# Substitutions in a minibinder against an SRPBCC family protein

The target is an SRPBCC family protein from a Flavobacteriales bacterium.

Target sequence: MKVHVLERSQVLPIPIEQAWSFFSTPRNLSLITPPELGLRIREPFDDRAAHDGQLIRYTVRPLLGIPLPWLTRIERVSAPTHFADTQLRGPYARWYHEHRFEPVEGGTRMHDRVEYALPLGPVGALMHRLVVRRRIERIFDFRRQVLEGLFPASPEHHARTMAA

Starting binder sequence: MSSYERAAERYKRKARERGVSDEDAERVLEIMLKAIRKFFDYDEEILEEDLENKSDIMIYFLLKYLGR

Co-folded model of the target and the binder:
Amino acid sequence: MKVHVLERSQVLPIPIEQAWSFFSTPRNLSLITPPELGLRIREPFDDRAAHDGQLIRYTVRPLLGIPLPWLTRIERVSAPTHFADTQLRGPYARWYHEHRFEPVEGGTRMHDRVEYALPLGPVGALMHRLVVRRRIERIFDFRRQVLEGLFPASPEHHARTMAA
Amino acid sequence: MSSYERAAERYKRKARERGVSDEDAERVLEIMLKAIRKFFDYDEEILEEDLENKSDIMIYFLLKYLGR
Repeated sequence: MKVHVLERSQVLPIPIEQAWSFFSTPRNLSLITPPELGLRIREPFDDRAAHDGQLIRYTVRPLLGIPLPWLTRIERVSAPTHFADTQLRGPYARWYHEHRFEPVEGGTRMHDRVEYALPLGPVGALMHRLVVRRRIERIFDFRRQVLEGLFPASPEHHARTMAA
Repeated sequence: MSSYERAAERYKRKARERGVSDEDAERVLEIMLKAIRKFFDYDEEILEEDLENKSDIMIYFLLKYLGR
């Protein structure tokens, strides 16, 4: 099984407590997920802040536009600096996504590290080369773009006054 | 008026009912559209469906993180 890794880093001009509040709220995932993924949170939905053992149920369209169930579990929660989500059931052979946050000059650095593998061996490897890697990269490019808009680096005070 | 434009008006009306200004609601909508246009091809039906699915979450964001 070939495991692929994608890593992204972004500095948001907000204190770590606000970054934690945003990213540890599973409902907010939909804001930063492009429509092409077709992500839908399934009801009933556990909207509590991220905690170890929390189950989150989705429907997604990661390949060929076909909706598939996706069940993830939140793990390794260390507020406000780290949590992970792992696939228990879904379209990947493996999915493990780490979220890390650290205070830096100008705000909070967030890191995403995704470990993923496709099913179906050689078919999955071909699909990865032709389609899937690019699609996952574009999902995170979309995420970066949306986050820059929601939390702008401008000296405008709007984003800073959002720290409640 | 296109079906997407009708969905956008429904979103803004729902936001208004929760005390969110049209300006703030439209700002979040434009952030989303700008990102979608940059990275994906889309048609009106996909945009409408996406907006309907995200409207409550966008309003929740506005009330919690932007709504002052």

All structures and binding effects described here are computed predictions that would need confirming by experiment.

## 1. Y65→F

Binder Y65, in helix 3, rests against target Q18, S21 and F22, hydrogen bonding to the last two. Where does Y65→F land relative to the parent sequence, meaning the best design so far?

On par in predicted binding, so the parent sequence stays. F65 keeps the packing without the hydrogen bonds, which suggests that the hydroxyl adds little.

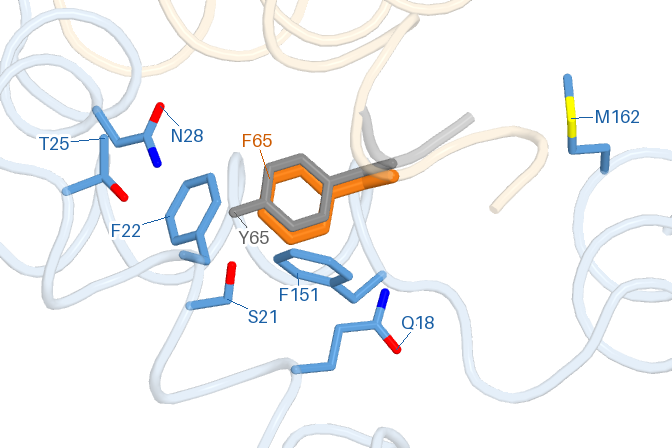
Y65→F near target Q18, S21 and F22, with the old side chain gray, the new one orange and target residues blue. Only one of the repeated predictions is pictured each time, with dashes for its possible hydrogen bonds; the text counts only contacts that most of the models share.

## 2. F40→M and F61→M

Binder F40, in a loop, contacts target P34, E36, R138 and F142, while binder F61, in helix 3, meets target F22, L31, L150 and F151. Does changing both to methionine damage binding?

It does; predicted binding suffers. M40 keeps the same partners, but M61 loses target F151. Flat, rigid rings may fill these largely nonpolar sites better than flexible chains, though either substitution could be responsible.

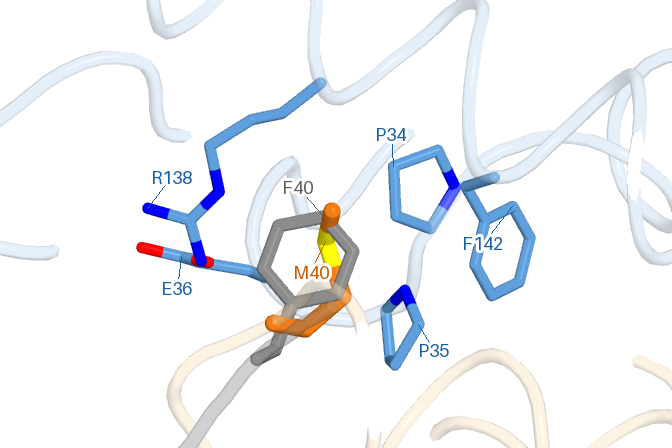
F40→M beside target P34, E36, R138 and F142.

## 3. I31→L and K34→I

In binder helix 2, I31 lies against target V146, G149 and L150, and K34 only grazes target Q145. Might a design with I31→L and K34→I bind more poorly?

Yes, far poorer binding is expected. No reliable bound arrangement emerges, so contacts cannot explain the loss or assign it to one substitution.

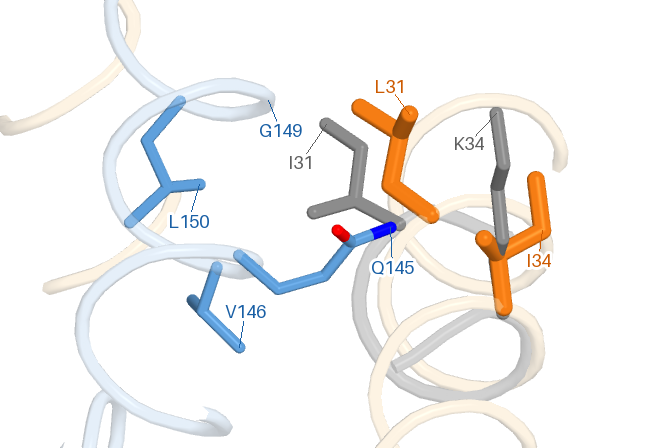
I31→L and K34→I, overlaid on the parent's pose, near target Q145, V146, G149 and L150.

## 4. D50→R and Y65→F

Binder D50, in helix 3, touches target P35, and binder Y65 sits against target Q18, S21 and F22. What's the binding verdict on D50→R with Y65→F?

Unfavorable: weaker binding is predicted. R50 still touches target P35, F65 trades target Q18 for N28, and binder N53 loses its packing against target R40. Since Y65→F alone is neutral, D50→R is the likelier cause, perhaps because it brings positive charge toward that arginine.

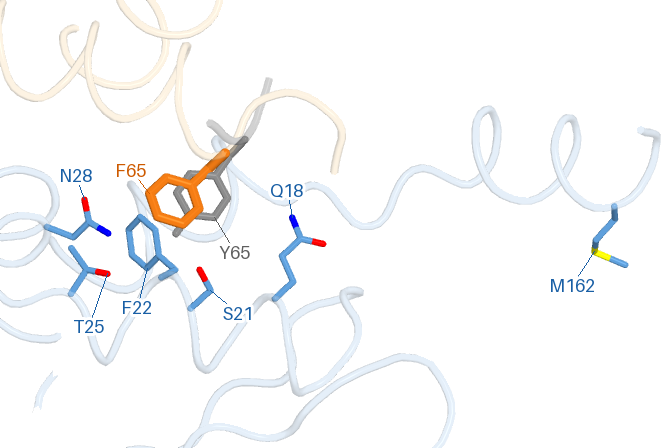
Y65→F near target Q18, S21, F22 and N28.

## 5. D24→S

Binder D24, in helix 2, has no consistent contact with the target. Is D24→S harmful or helpful to the complex?

Neither; it is predicted to be roughly neutral, and D24 stays. Serine finds no steady partner either, which probably explains why removing the charge matters little.

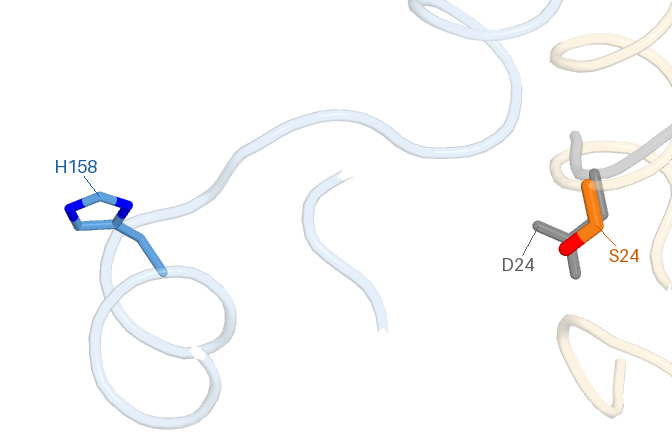
D24→S shown with target H158.

## 6. N53→E

Binder N53, in helix 3, leans on target R40. Where does N53→E land relative to the parent sequence?

Level with it in computed binding, so it is not adopted. E53 keeps the packing and adds a salt bridge to target R40 and a hydrogen bond to the backbone of target I41. The cost of stripping water from the charged groups may cancel these gains.

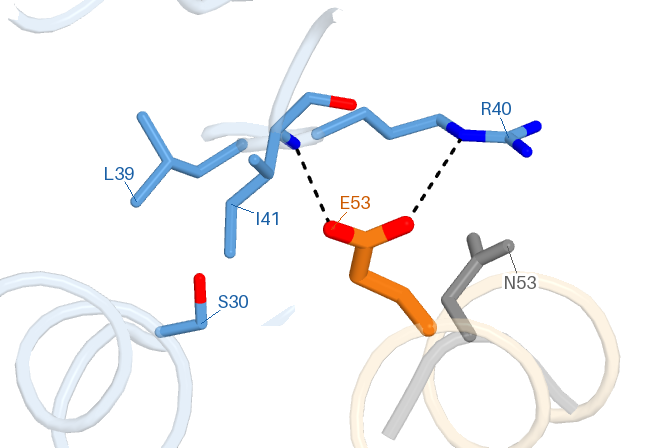
N53→E beside target L39, R40 and I41.

## 7. K34→L and K54→Y

Binder K34 brushes target Q145, while binder K54, in helix 3, hydrogen bonds to the backbone of target T33. Do K34→L and K54→Y together damage binding?

They do; predicted binding suffers severely. The binder cannot be placed on the target with confidence, leaving no new contacts to interpret. Both substitutions remove a positive charge, but this design cannot separate their effects.

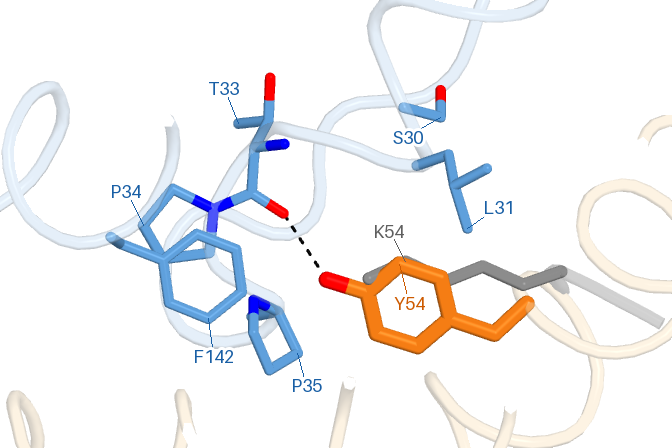
K54→Y shown with target S30, T33, P34 and P35.

## 8. I31→F

Binder I31 occupies the nonpolar patch formed by target V146, G149 and L150. Might I31→F be expected to weaken binding?

Yes, poorer binding is expected. F31 loses target L150, binder M32 loses target L31, and binder F39 loses a backbone hydrogen bond with target R138. The ring may be too bulky for this close approach between helices, unsettling the rest of helix 2.

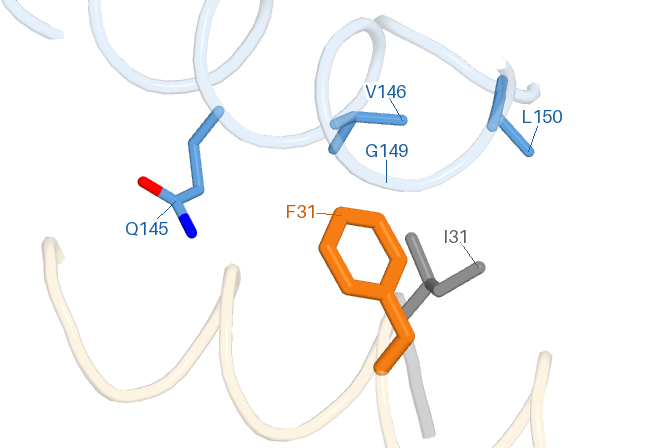
I31→F near target V146, G149 and L150.

## 9. I36→T and I57→V

Binder I36, in helix 2, contacts target P35 and F142, and binder I57, in helix 3, contacts target R27 and L31. What's the binding verdict on I36→T with I57→V?

Favorable: stronger binding is predicted, and this design becomes the parent sequence. T36 keeps only target P35, V57 keeps both partners, and binder Y60 gains contact with target T25. Both new side chains are smaller but still β-branched, which might let the helices settle more comfortably. Neither can be credited alone.

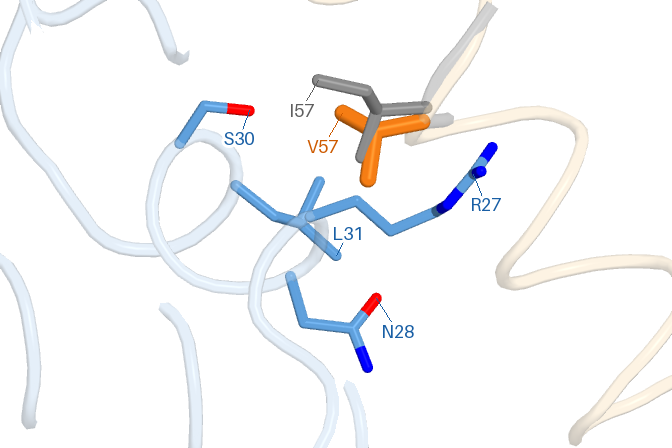
I57→V beside target R27, N28, S30 and L31.

## 10. Y60→W

Binder Y60, in helix 3, now rests on target T25 and R27. Is Y60→W harmful or helpful to the complex?

Neither; modelled binding is similar, and Y60 stays. W60 makes no lasting contact and binder Y65 loses some contact with target S21, while binder K54 gains target S30 and binder M58 gains target L31. These shifts may offset one another.

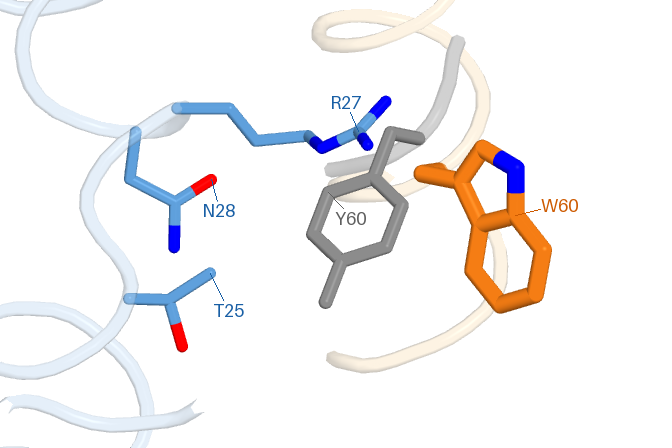
Y60→W shown with target T25, R27 and N28.

## 11. Y42→F

Binder Y42, in a loop, touches target P35 and E36 and hydrogen bonds to the latter's backbone. Where does Y42→F land relative to the parent sequence?

On par, by prediction, so the parent sequence is unchanged. F42 has no consistent target contact, suggesting that the hydroxyl holds the ring in place but that the interaction is dispensable.

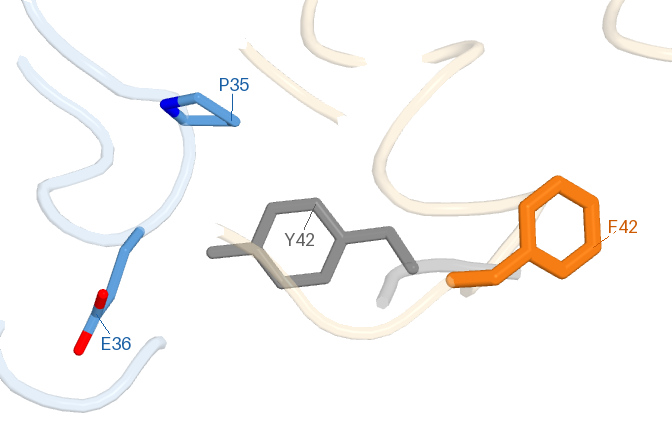
Y42→F shown with target P35 and E36.

## 12. Y42→K and K54→Q

Binder Y42 contacts target P35 and E36, and binder K54 bonds to the backbone of target T33. Does combining Y42→K with K54→Q damage binding?

It does; computed binding weakens. K42 finds no steady partner, Q54 bonds to the backbone of target S30 instead of T33, and binder T36 loses target P35. Design 11 tolerates losing the Y42 contacts, which casts suspicion on K54→Q, although the new charge at position 42 could also matter.

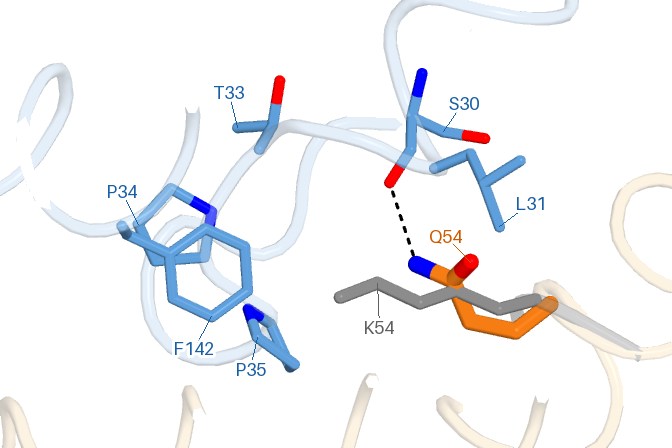
K54→Q near target S30, T33 and P35.

## 13. K54→Y

Binder K54 donates its hydrogen bond to the backbone of target T33. Might a design with K54→Y alone bind more poorly?

Yes, weaker binding is expected. Yet Y54 keeps that bond and adds packing against target S30 and P35, so the contacts do not explain the loss. A charged amine may suit these backbone carbonyls better than neutral tyrosine or glutamine. The larger drop in design 7 hints that K34→L also costs something, though the parent sequences differ.

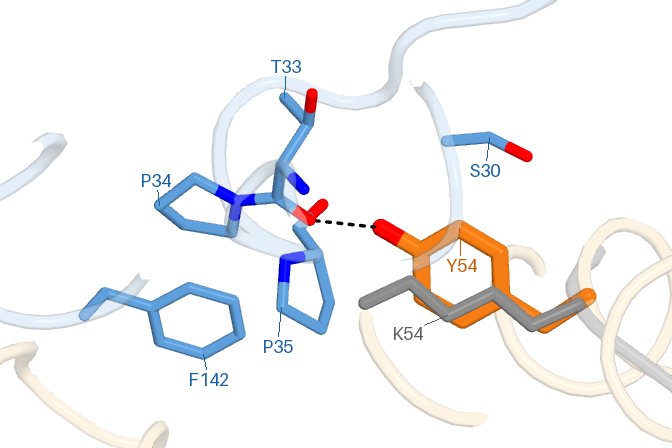
K54→Y beside target S30, T33, P34 and P35.

## 14. Y60→F and F61→M

Binder Y60 lies on target T25 and R27, and binder F61 nestles among target F22, L31, L150 and F151. What's the binding verdict on Y60→F with F61→M?

Unfavorable: predicted binding is weaker. F60 only skims target N28, and M61 again loses target F151. The echo of design 2 suggests that this hydrophobic cluster prefers a ring at position 61, although F61→M is not isolated in either design.

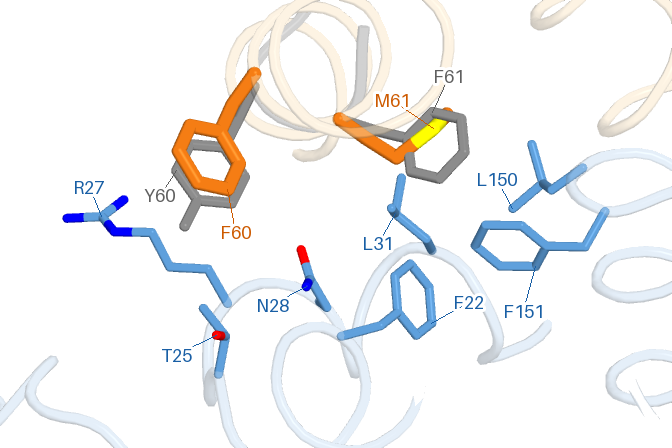
Y60→F and F61→M near target F22, T25, R27, L31, L150 and F151.

## 15. F39→L and D50→P

Binder F39, at the end of helix 2, covers target D141, F142 and Q145, while binder D50 touches target P35. Is F39→L with D50→P harmful or helpful to the complex?

Harmful, with a large predicted loss. L39 gains a backbone hydrogen bond with target R138, but both it and binder A35 lose target Q145. P50 still touches target P35. Proline lacks the backbone NH that helices rely on and may distort helix 3, while leucine covers less surface than phenylalanine. Either or both could be at fault.

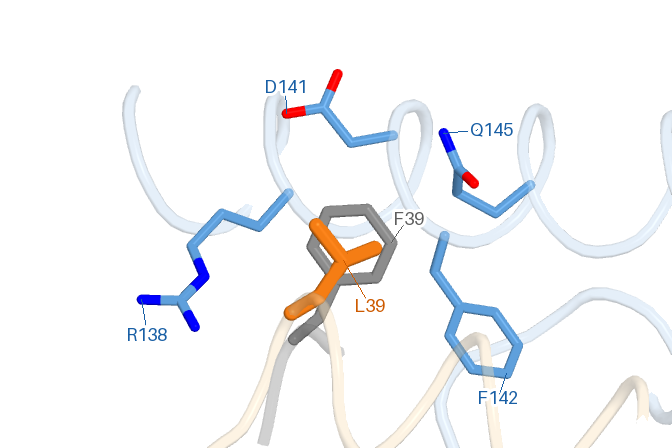
F39→L beside target R138, D141, F142 and Q145.

## 16. E49→Q and Y65→K

Binder E49, in helix 3, forms a salt bridge with target R61, and binder Y65 engages target Q18, S21 and F22. Where does E49→Q with Y65→K land relative to the parent sequence?

About level in predicted binding, so neither is kept. Q49 has no stable contact, and K65 exchanges the tyrosine's partners for a hydrogen bond to the backbone of target L150. The old interactions may be worth little, or the new bond may compensate.

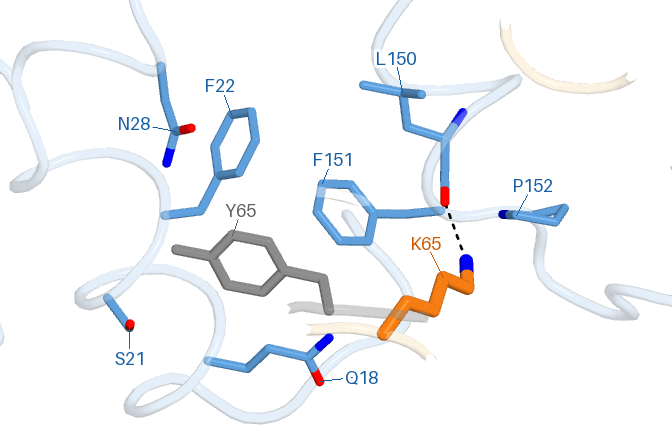
Y65→K shown with target Q18, S21, F22 and L150.

## 17. I46→M

Binder I46, in helix 3, only just reaches target P35. Does I46→M damage binding?

It doesn't; predicted binding improves, and this design becomes the parent sequence. M46 lies against target P35 and E36, binder F40 gains target I139, and binder K54 adds packing and a backbone hydrogen bond at target S30. The longer, unbranched methionine probably spans a gap that isoleucine cannot.

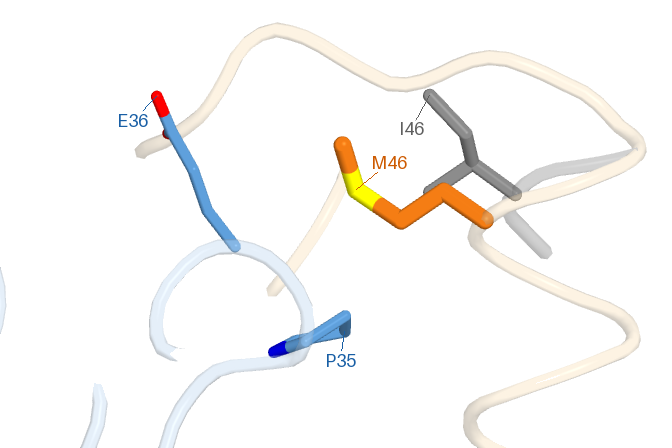
I46→M beside target P35 and E36.

## 18. I31→W

Binder I31 still sits against target V146, G149 and L150. Might the I31→W design bind more poorly?

Yes, much poorer binding is expected. W31 keeps target G149, reaches E148 and H158 and bonds to the Q145 backbone, but abandons V146 and L150. As with phenylalanine, the ring seems too large for the original patch, and the more polar partners appear to be poor replacements.

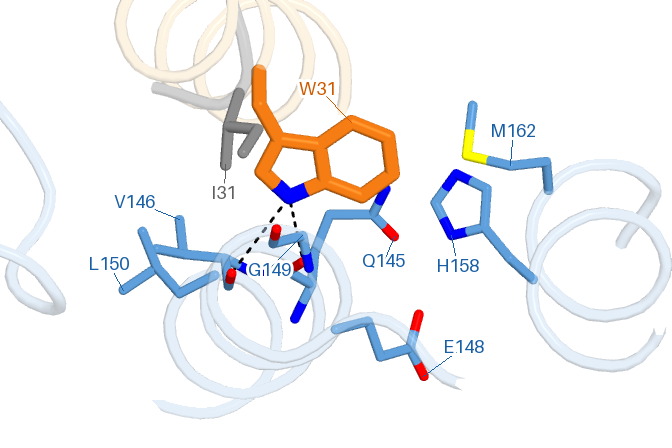
I31→W near target Q145, V146, E148, G149, L150 and H158.

## The best design and what the target wants

Design 17 is the best overall. It carries I36→T, I46→M and I57→V and is predicted to bind better than the starting binder.

Final binder sequence: MSSYERAAERYKRKARERGVSDEDAERVLEIMLKATRKFFDYDEEMLEEDLENKSDVMIYFLLKYLGR

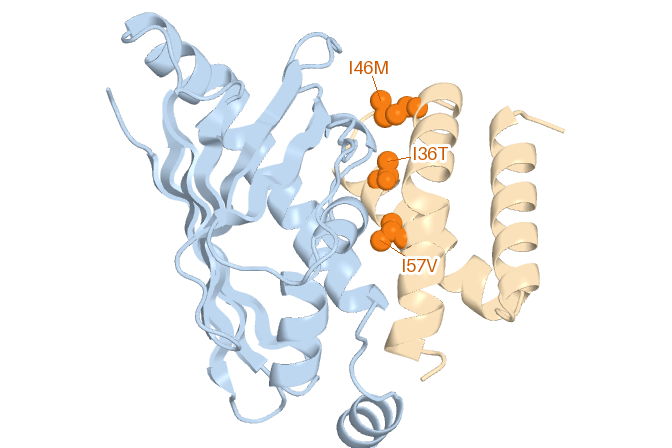
The final complex, with the target pale blue, the binder pale orange and the side chains changed by I36→T, I46→M and I57→V as orange spheres.

The predictions favor a closely fitted, largely hydrophobic interface. Binder I31 suits target V146, G149 and L150, and a long, flexible M46 reaches target P35 and E36. The smaller T36 and V57 are favored as a pair. Binder F39 and F40 around target F142, and binder F61 among target F22, L31, L150 and F151, appear best left aromatic, though that evidence comes from paired substitutions.

Among the binder's polar positions, the predictions favor lysine at 54, facing the target backbone at S30 and T33, and probably aspartate at 50. Positions 24, 42, 49, 53, 60 and 65 each tolerate at least one change, and an extra hydrogen bond or salt bridge does not guarantee a gain.

The predictions argue against aromatic residues at binder position 31 and tyrosine at 54. With less certainty, they also disfavor arginine or proline at 50 and branched hydrophobic replacements for K34.